An arginine projects from the long helix of large ribosomal subunit protein bL9, in a site that mixes charged side chains with exposed hydrophobic ones. This protein is the target for a series of variants of a 72-residue, three-helix minibinder. All structures and outcomes described here are computed predictions, not experimental measurements.

The target sequence is: MRVVLLEDIENLGLAGDVLDVKDGYARNFLFPRKLALKATKENVKLIEEKRNSIIKRAQKRLQLEQAKKEQLDGLTIELKAKAGEGGKLFGSIGTNDIYTALKEKQIDIDKKSIRLEDPIKQIGEYEVTIALYRDIKANIKVIVRSLDEN

The starting binder is: SELDELLKLLKFFANIASKEAGLNDEDAREVYRRTRERVIQAVKDGKMAPGDEEYGILILFKAVAEIKKEKQ

A model of the two together, with the target as the first chain:
């Protein structure tokens, strides 16, 4: 009987191997313990379809995240805050403020993706890293300016 | 756990992907070893969700390509 192993089995094979085994061994040991499946054309096809489905989803996700990187890389956002003498902010600019500014530009990213070690407390220009999927990273420029009221 | 289920899935496909790439059993074990190590580290670092099949399969295919290149 041909079977597909679901686990590594010492002196038999690795998970994923297709092997011929004695029918009694398959029926009385392997199948009841969920150590293998019968290698029918139907079962082999289902395994390959699952793998191909995962691959397609992974490729699509990479394409989407790379497109997001291209949208973000080199982007400049401007935030205005009240500042005192010397450009020191009365409060601070945090990841939530950057998230909100990006969302206003129709850019929806996970707030946790924004890598800001310390809140911004000075007027100035800052490079902020957005950690997307895997090793895909984007760098945005955040310009913090004084909000003057009349 | 979701991580344990993902690692079982990746172990299963590591051997299949390695055999399709022409790698032997020893290399297939090394493919899985690298994949497992990298997945665990990525989850620890918060770069990957424990059940992320898409990220996991990409780590696996990178390991296959690396080992295939090392054997040339």
């Amino acid at each position: 009987m041909r079977v597909v192993l679901l686990e590594d089995i010492e002196n038999l094979g690795l998970a994923g191997d297709v092997l011929d085994v004695k029918d009694g061994y398959a029926r009385n040991f392997l199948f009841p313990r969920k150590l293998a499946l019968k290698a029918t054309k139907e079962n082999v096809k289902l395994i390959e379809e699952k793998r191909n489905s995962i691959i397609k989803r992974a490729q699509k996700r990479l394409q989407l995240e790379q497109a997001k990187k291209e949208q973000l890389d080199g982007l400049t956002i401007e935030l205005k805050a009240k500042a005192g003498e010397g450009g020191k902010l009365f409060g601070s600019i945090g990841t939530n403020d950057i998230y909100t500014a990006l969302k206003e530009k129709q850019i929806d990213i996970d707030k946790k993706s924004i890598r800001l070690e310390d809140p911004i407390k000075q007027i100035g220009e800052y490079e902020v890293t957005i950690a997307l999927y895997r090793d895909i990273k984007a760098n945005i420029k955040v310009i913090v300016r004084s909000l003057d009221e009349n | 756990s979701e991580l344990d289920e993902l690692l079982k899935l990746l172990k299963f496909f590591a051997n299949i992907a390695s055999k399709e790439a022409g790698l032997n059993d020893e290399d297939a074990r090394e493919v899985y070893r690298r994949t497992r190590e990298r997945v665990i580290q990525a989850v620890k670092d918060g770069k990957m969700a424990p059940g992320d099949e898409e990220y996991g399969i990409l780590i696996l295919f990178k390991a296959v390509a690396e080992i295939k290149k090392e054997k040339q």

In the starting complex, that arginine, Arg51, meets Phe13 and Glu20 of the binder's first helix, which also covers target residues Leu14 to Asp17. The second helix touches target Leu14, and the third follows the target's long helix and reaches Tyr133 and Arg134. Each trial mutates the best design so far, the incumbent, and is compared with it.

Trial 1 introduces A17N, and the binder shows a large gain in predicted affinity. Ala17, in the first helix, has no stable contact with the target, whereas asparagine hydrogen-bonds to target Arg51, and binder Ile16 now lies against the same arginine. A small amide that accepts a bond from the guanidinium group probably explains the gain. A17N is carried forward.

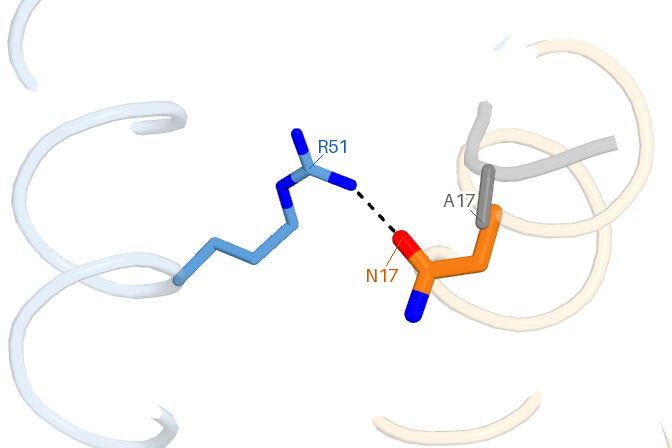
A17N beside target Arg51, with the old side chain in gray, the new one in orange and the target residue in blue. Here and below, any dashes link polar atoms that lie close in one sampled model; only those that persist from model to model count as bonds in the text.

In trial 2, K11L leaves the modelled hold on the target looser. Lysine and leucine both rest against target Ala15 from the first helix, but binder Asn15 loses its hydrogen bond to target Asp17. That loss may contribute, as may the removal of a positive charge near the target's acidic Glu7 and Asp8.

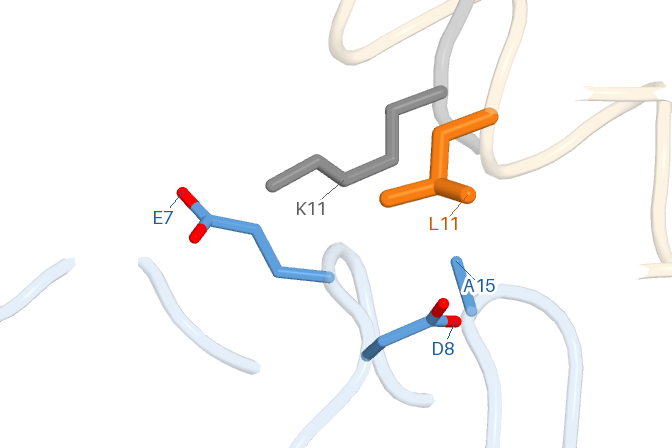
K11L with target Glu7, Asp8 and Ala15.

With Y55M, in trial 3, predicted binding stays about where it was. Methionine at this third-helix position lies against target Tyr133 and Arg134 just as tyrosine does, which suggests that the contact needs neither a ring nor a hydroxyl. The incumbent keeps Tyr55.

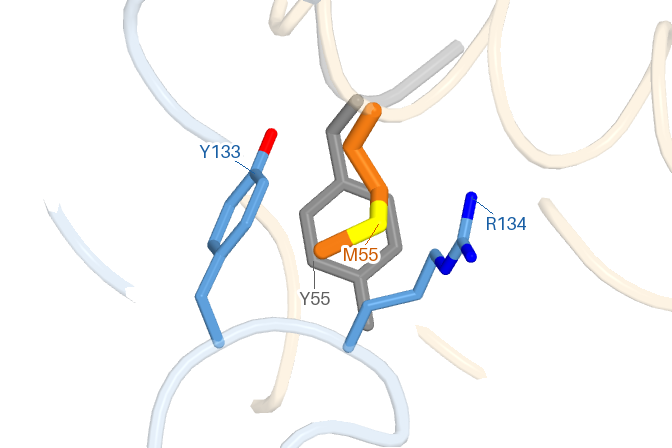
Y55M with target Tyr133 and Arg134.

The binder of trial 4, carrying A28W/Y55K, shows a large loss of predicted affinity. In the incumbent, Ala28 of the second helix only grazes target Leu14, while Tyr55 meets target Tyr133 and Arg134. The variant cannot be placed reliably on the target. Tryptophan might crowd the loop, or lysine might be repelled by Arg134, but the two effects cannot be separated.

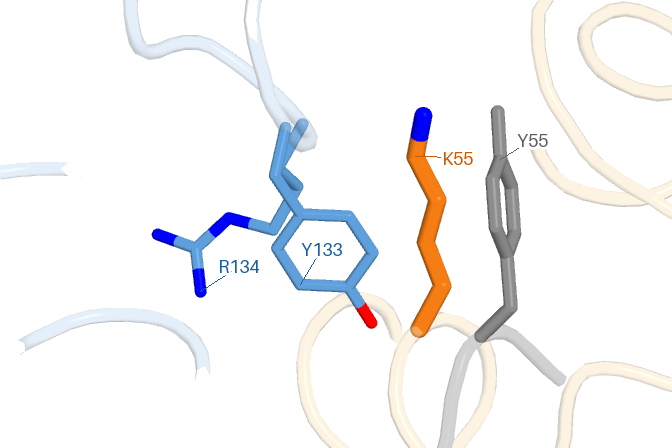
The Y55K mutation with target Tyr133 and Arg134.

In trial 5, E53I makes the computed hold far looser. Glu53, in the third helix, forms salt bridges with target Lys50 and Arg57 and leans on Ile54, whereas the variant has no dependable bound arrangement. Isoleucine cannot pair with either basic residue, so lost charge complementarity is a likely cause.

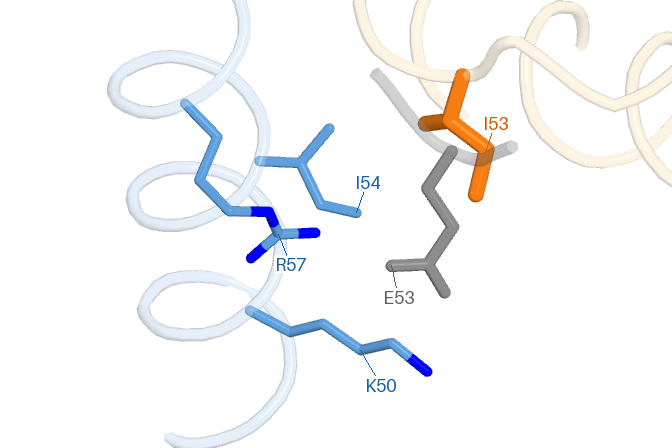
E53I with target Lys50, Ile54 and Arg57.

Expected binding is essentially unmoved by D52Q in trial 6. Asp52, in the loop before the third helix, has no persistent target contact in the incumbent, and glutamine merely brushes target Arg61. The position seems too peripheral for its charge to matter much, and Asp52 stays.

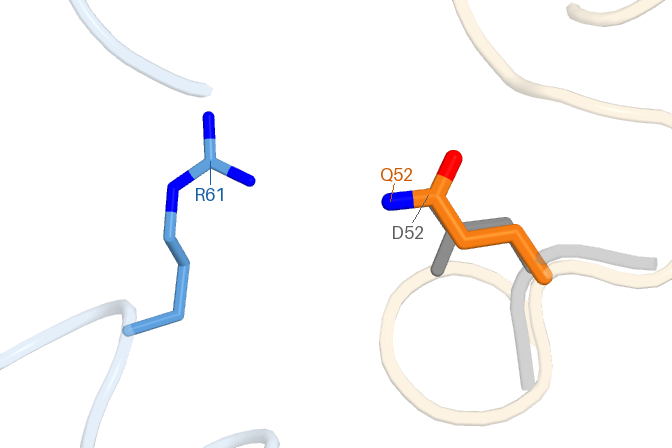
D52Q with target Arg61.

Trial 7 introduces I16S, and the binder loses predicted affinity relative to the incumbent. Ile16 extends from the first helix to target Gly16 and Arg51, while serine hardly reaches the arginine. The shorter side chain presumably leaves the space between the target's strand and helix unfilled.

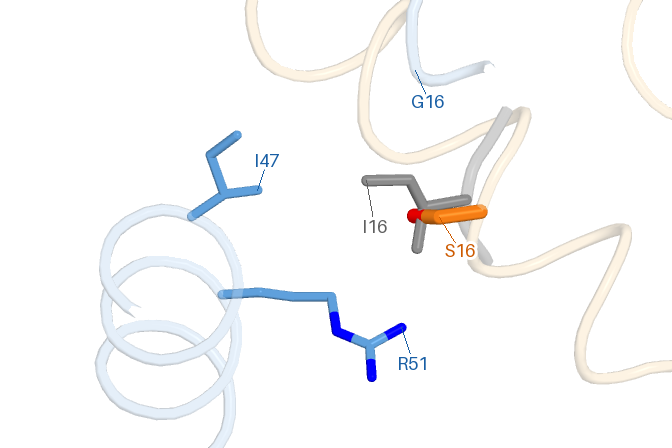
I16S with target Gly16, Ile47 and Arg51.

In trial 8, K19Y/L58Y leaves the modelled hold much looser. Lys19 of the first helix ordinarily pairs with target Asp17, and Leu58 of the third sits among target Ala58, Leu62, Tyr133 and Arg134. No trustworthy complex emerges for the variant. Removing the salt bridge, forcing a larger ring into the leucine's niche, or both could be responsible.

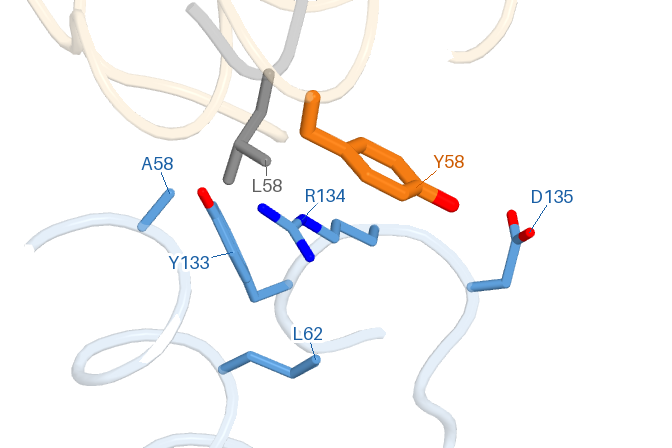
The L58Y mutation with target Ala58, Leu62, Tyr133, Arg134 and Asp135.

With F61L/K62E, in trial 9, predicted binding goes up. Both positions lie in the third helix. Leu61 keeps the phenylalanine's contact with target Ile55, which binder Ile57 now also reaches, and the charge reversal at position 62 exchanges a salt bridge to target Asp135 for one to Arg134. Closer packing and an acid facing a largely basic surface are both plausible benefits, though neither is tested alone. The pair joins A17N in the incumbent.

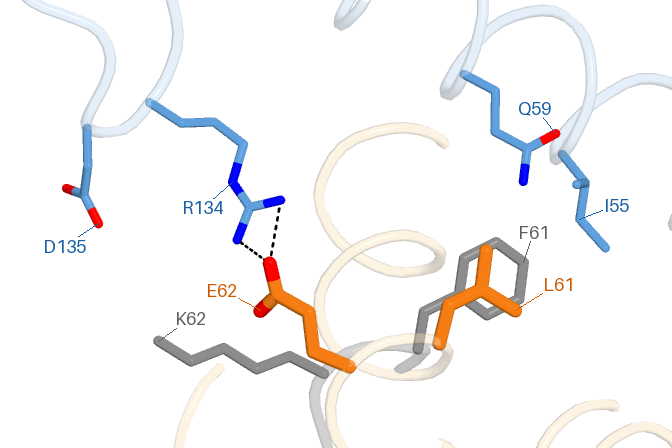
F61L/K62E with target Ile55, Gln59, Arg134 and Asp135.

The binder carrying Y55W, in trial 10, shows no appreciable change in predicted affinity. Tryptophan contacts target Tyr133 and Arg134, as tyrosine and methionine do. This patch appears to accept various large, uncharged side chains without rewarding extra ring area, and the mutation is not retained.

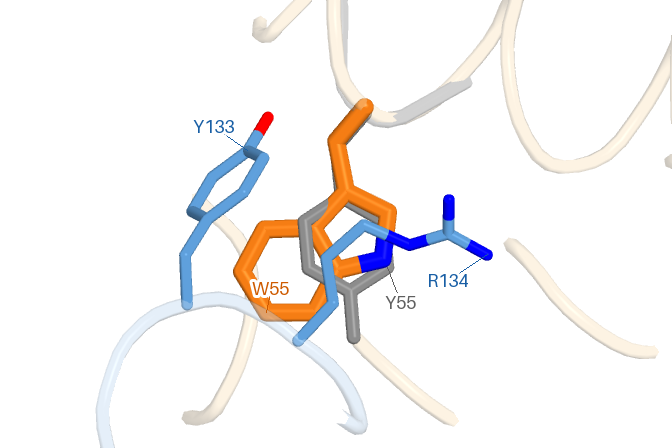
Y55W with target Tyr133 and Arg134.

In trial 11, N17W/I57L loosens the computed hold greatly. The incumbent's Asn17 hydrogen-bonds to target Arg51, and its Ile57, in the third helix, lies against target Ile54 and Ile55. The variant's placement is too uncertain to yield contacts. Replacing the small amide with a bulky indole is a plausible cause, but the altered branching at position 57 may share the blame.

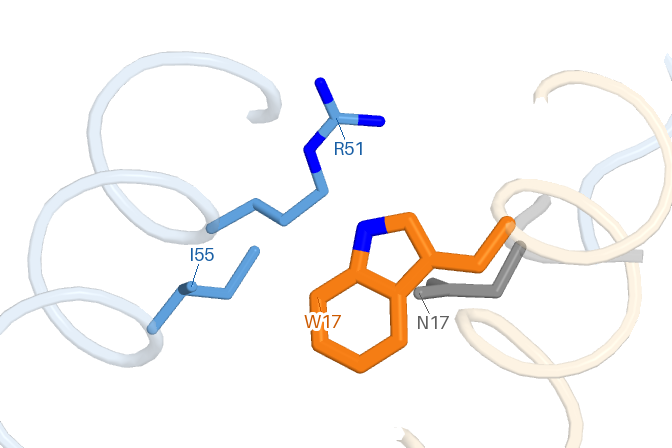
The N17W mutation with target Arg51 and Ile55.

Predicted binding goes down with K11H/E53V in trial 12. Histidine replaces the salt bridge between binder Lys11 and target Asp8 with a hydrogen bond, while Val53 still touches target Ile54 but gives up the pairing with Lys50. Binder Asn15 also loses its bond to target Asp17. Each mutation removes a charge, as K11L and E53I do, so either could contribute.

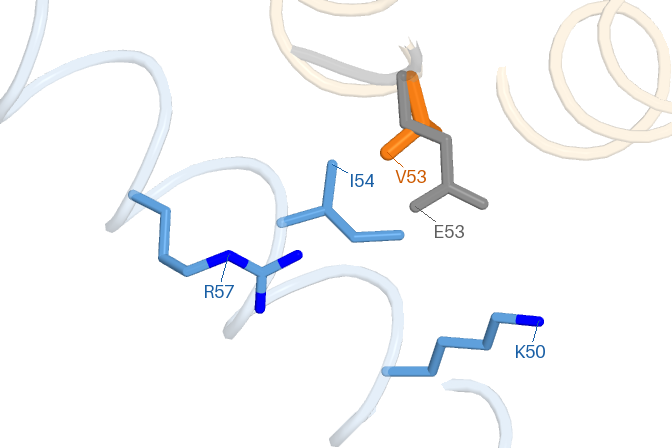
The E53V mutation with target Lys50, Ile54 and Arg57.

Trial 13 introduces N17Y/R29W, and the binder shows a loss of modelled affinity. Tyr17 lies against target Arg51 and Ile55 but lacks the asparagine's hydrogen bond, and Trp29, in the second helix, does not keep the arginine's contact with target Leu14. Binder Ile16 and Ile57 also part from target Arg51 and Ile55, respectively. New contacts elsewhere apparently fail to compensate, although the cost cannot be assigned to one mutation.

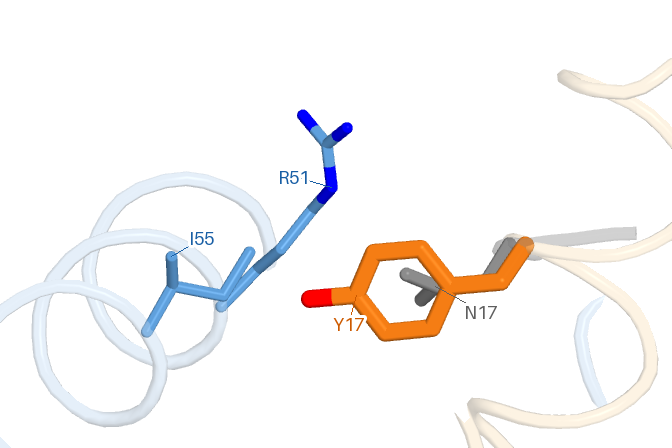
The N17Y mutation with target Arg51 and Ile55.

In trial 14, F12Y leaves the predicted hold much as it was. From the first helix, Phe12 contacts target Val4, Leu6, Ala15, Gly16 and Ile47. Tyrosine gives up Leu6 and Ala15, while binder Lys11 picks up the latter. The added hydroxyl seems to be accommodated without benefit, and the incumbent stands.

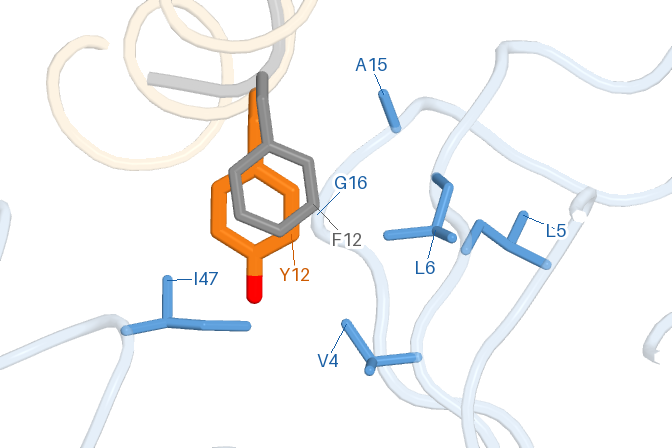
F12Y with target Val4, Leu6, Ala15, Gly16 and Ile47.

With I57F, in trial 15, computed binding stays about level. Phenylalanine keeps the isoleucine's contacts with target Ile54 and Ile55 and extends to Arg51, but binder Ile16 loses its own contact with that arginine. The larger ring may redistribute packing more than improve it, and Ile57 remains.

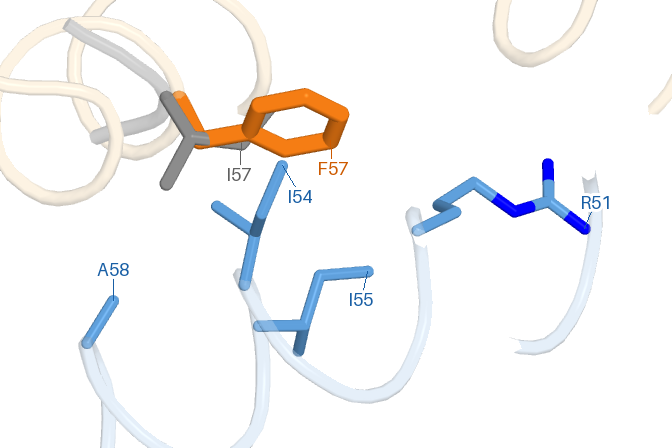
I57F with target Arg51, Ile54, Ile55 and Ala58.

The binder of trial 16, carrying N15V/E62Y, shows a steep loss of predicted affinity. Asn15, in the first helix, hydrogen-bonds to target Asp17 and to the backbone of Ala15. Valine lies along target Leu14, Ala15 and Gly16 but can form neither bond. Tyr62 forfeits the salt bridge to target Arg134 and finds no lasting contact. Polar interactions thus disappear from two separate regions, which may explain the size of the loss.

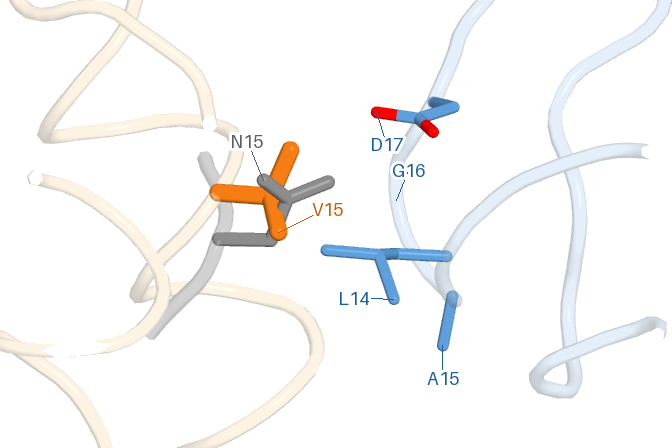
The N15V mutation with target Leu14, Ala15, Gly16 and Asp17.

In trial 17, I16Q/I59Q leaves the expected hold roughly unchanged. Gln16 reaches the same partners as isoleucine, now hydrogen-bonding to target Arg51 and the backbone of target Gly16. Position 59, in the third helix, only skims target Arg134 in either form. Taken with I16S, this suggests that reach matters more than hydrophobicity at position 16. Neither mutation is kept.

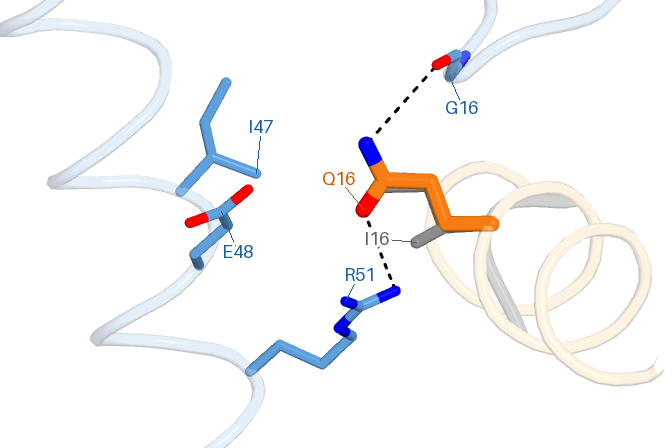
The I16Q mutation with target Gly16, Ile47, Glu48 and Arg51.

Modelled binding falls with N15K in trial 18. Lysine forms a salt bridge with target Asp17, but the asparagine's hydrogen bonds are gone, and binder Lys19 loses its own bridge to that aspartate. Binder Ile16 also leaves target Gly16. The new charge appears to displace an existing pair while sacrificing a bond to the target backbone.

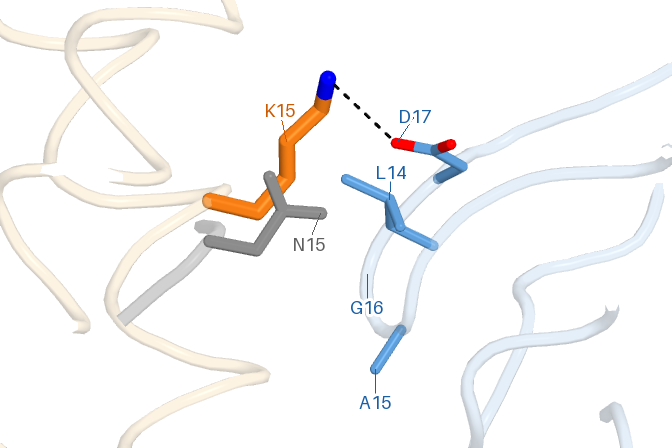
N15K with target Leu14, Ala15, Gly16 and Asp17.

Trial 19 introduces F12I, and the binder shows a gain in predicted affinity. Isoleucine retains target Leu6, Ala15 and Gly16 but no longer reaches Val4 or Ile47. Nearby, binder Lys11 shifts its salt bridge from target Asp8 to Glu7 and touches Ala15, and binder Phe13 meets target Lys50. A compact side chain may seat the helix better than either aromatic ring, though the contacts alone do not explain the gain. F12I is carried forward.

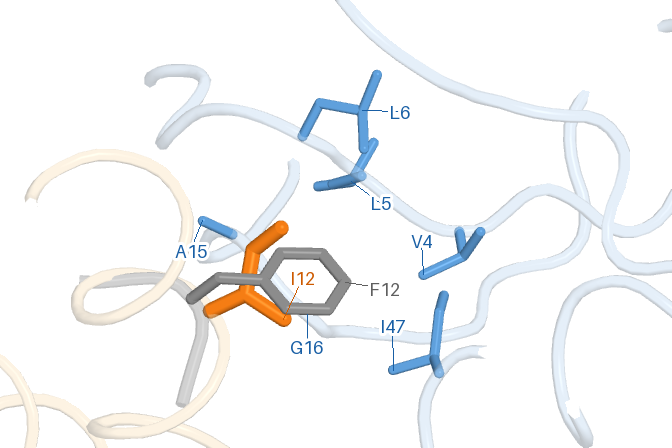
F12I with target Val4, Leu6, Ala15, Gly16 and Ile47.

The best design overall carries F12I/A17N/F61L/K62E and is predicted to bind far better than the starting binder.

Its sequence is: SELDELLKLLKIFANINSKEAGLNDEDAREVYRRTRERVIQAVKDGKMAPGDEEYGILILLEAVAEIKKEKQ

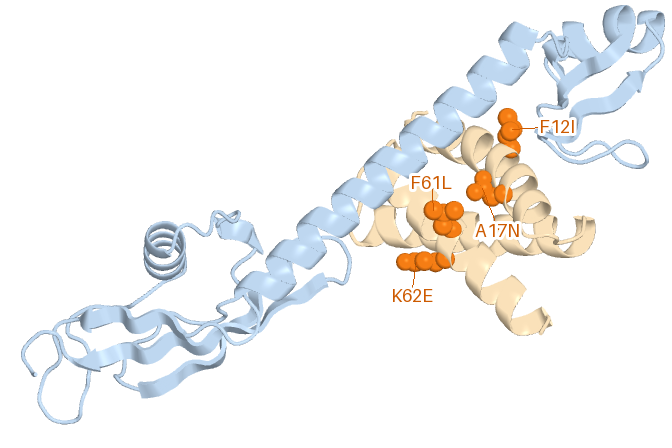
The whole final complex, with the target in pale blue, the binder in pale orange and the side chains that differ from the start as orange spheres.

Against this target, the predictions favor a first helix that places small amides on polar partners: Asn17 on target Arg51, the clearest benefit from a single mutation, and Asn15 on target Asp17 and the Ala15 backbone. Around them, they favor isoleucine over an aromatic ring at position 12, a side chain at 16 long enough to reach Arg51, and lysine at 11 beside the target's acidic loop. Binder Lys19 and Arg29 are worth retaining, although each is changed only alongside another mutation.

On the third helix, the predictions favor acids facing the target's basic residues, above all Glu53 against Lys50 and Arg57. Glu62, which pairs with target Arg134, is favored in combination with Leu61. Hydrophobic side chains at binder positions 57 and 58 cover the target's long helix, while position 55 accepts tyrosine, methionine or tryptophan, and positions 52 and 59 appear tolerant of glutamine. The changes to avoid, by these predictions, are removing the charge at 11 or 53, shortening position 16 to serine and replacing the amide at 15. Bulky aromatics at 17, 28, 29 or 58 and lysine at 55 are also suspect, on the weaker evidence of paired mutations.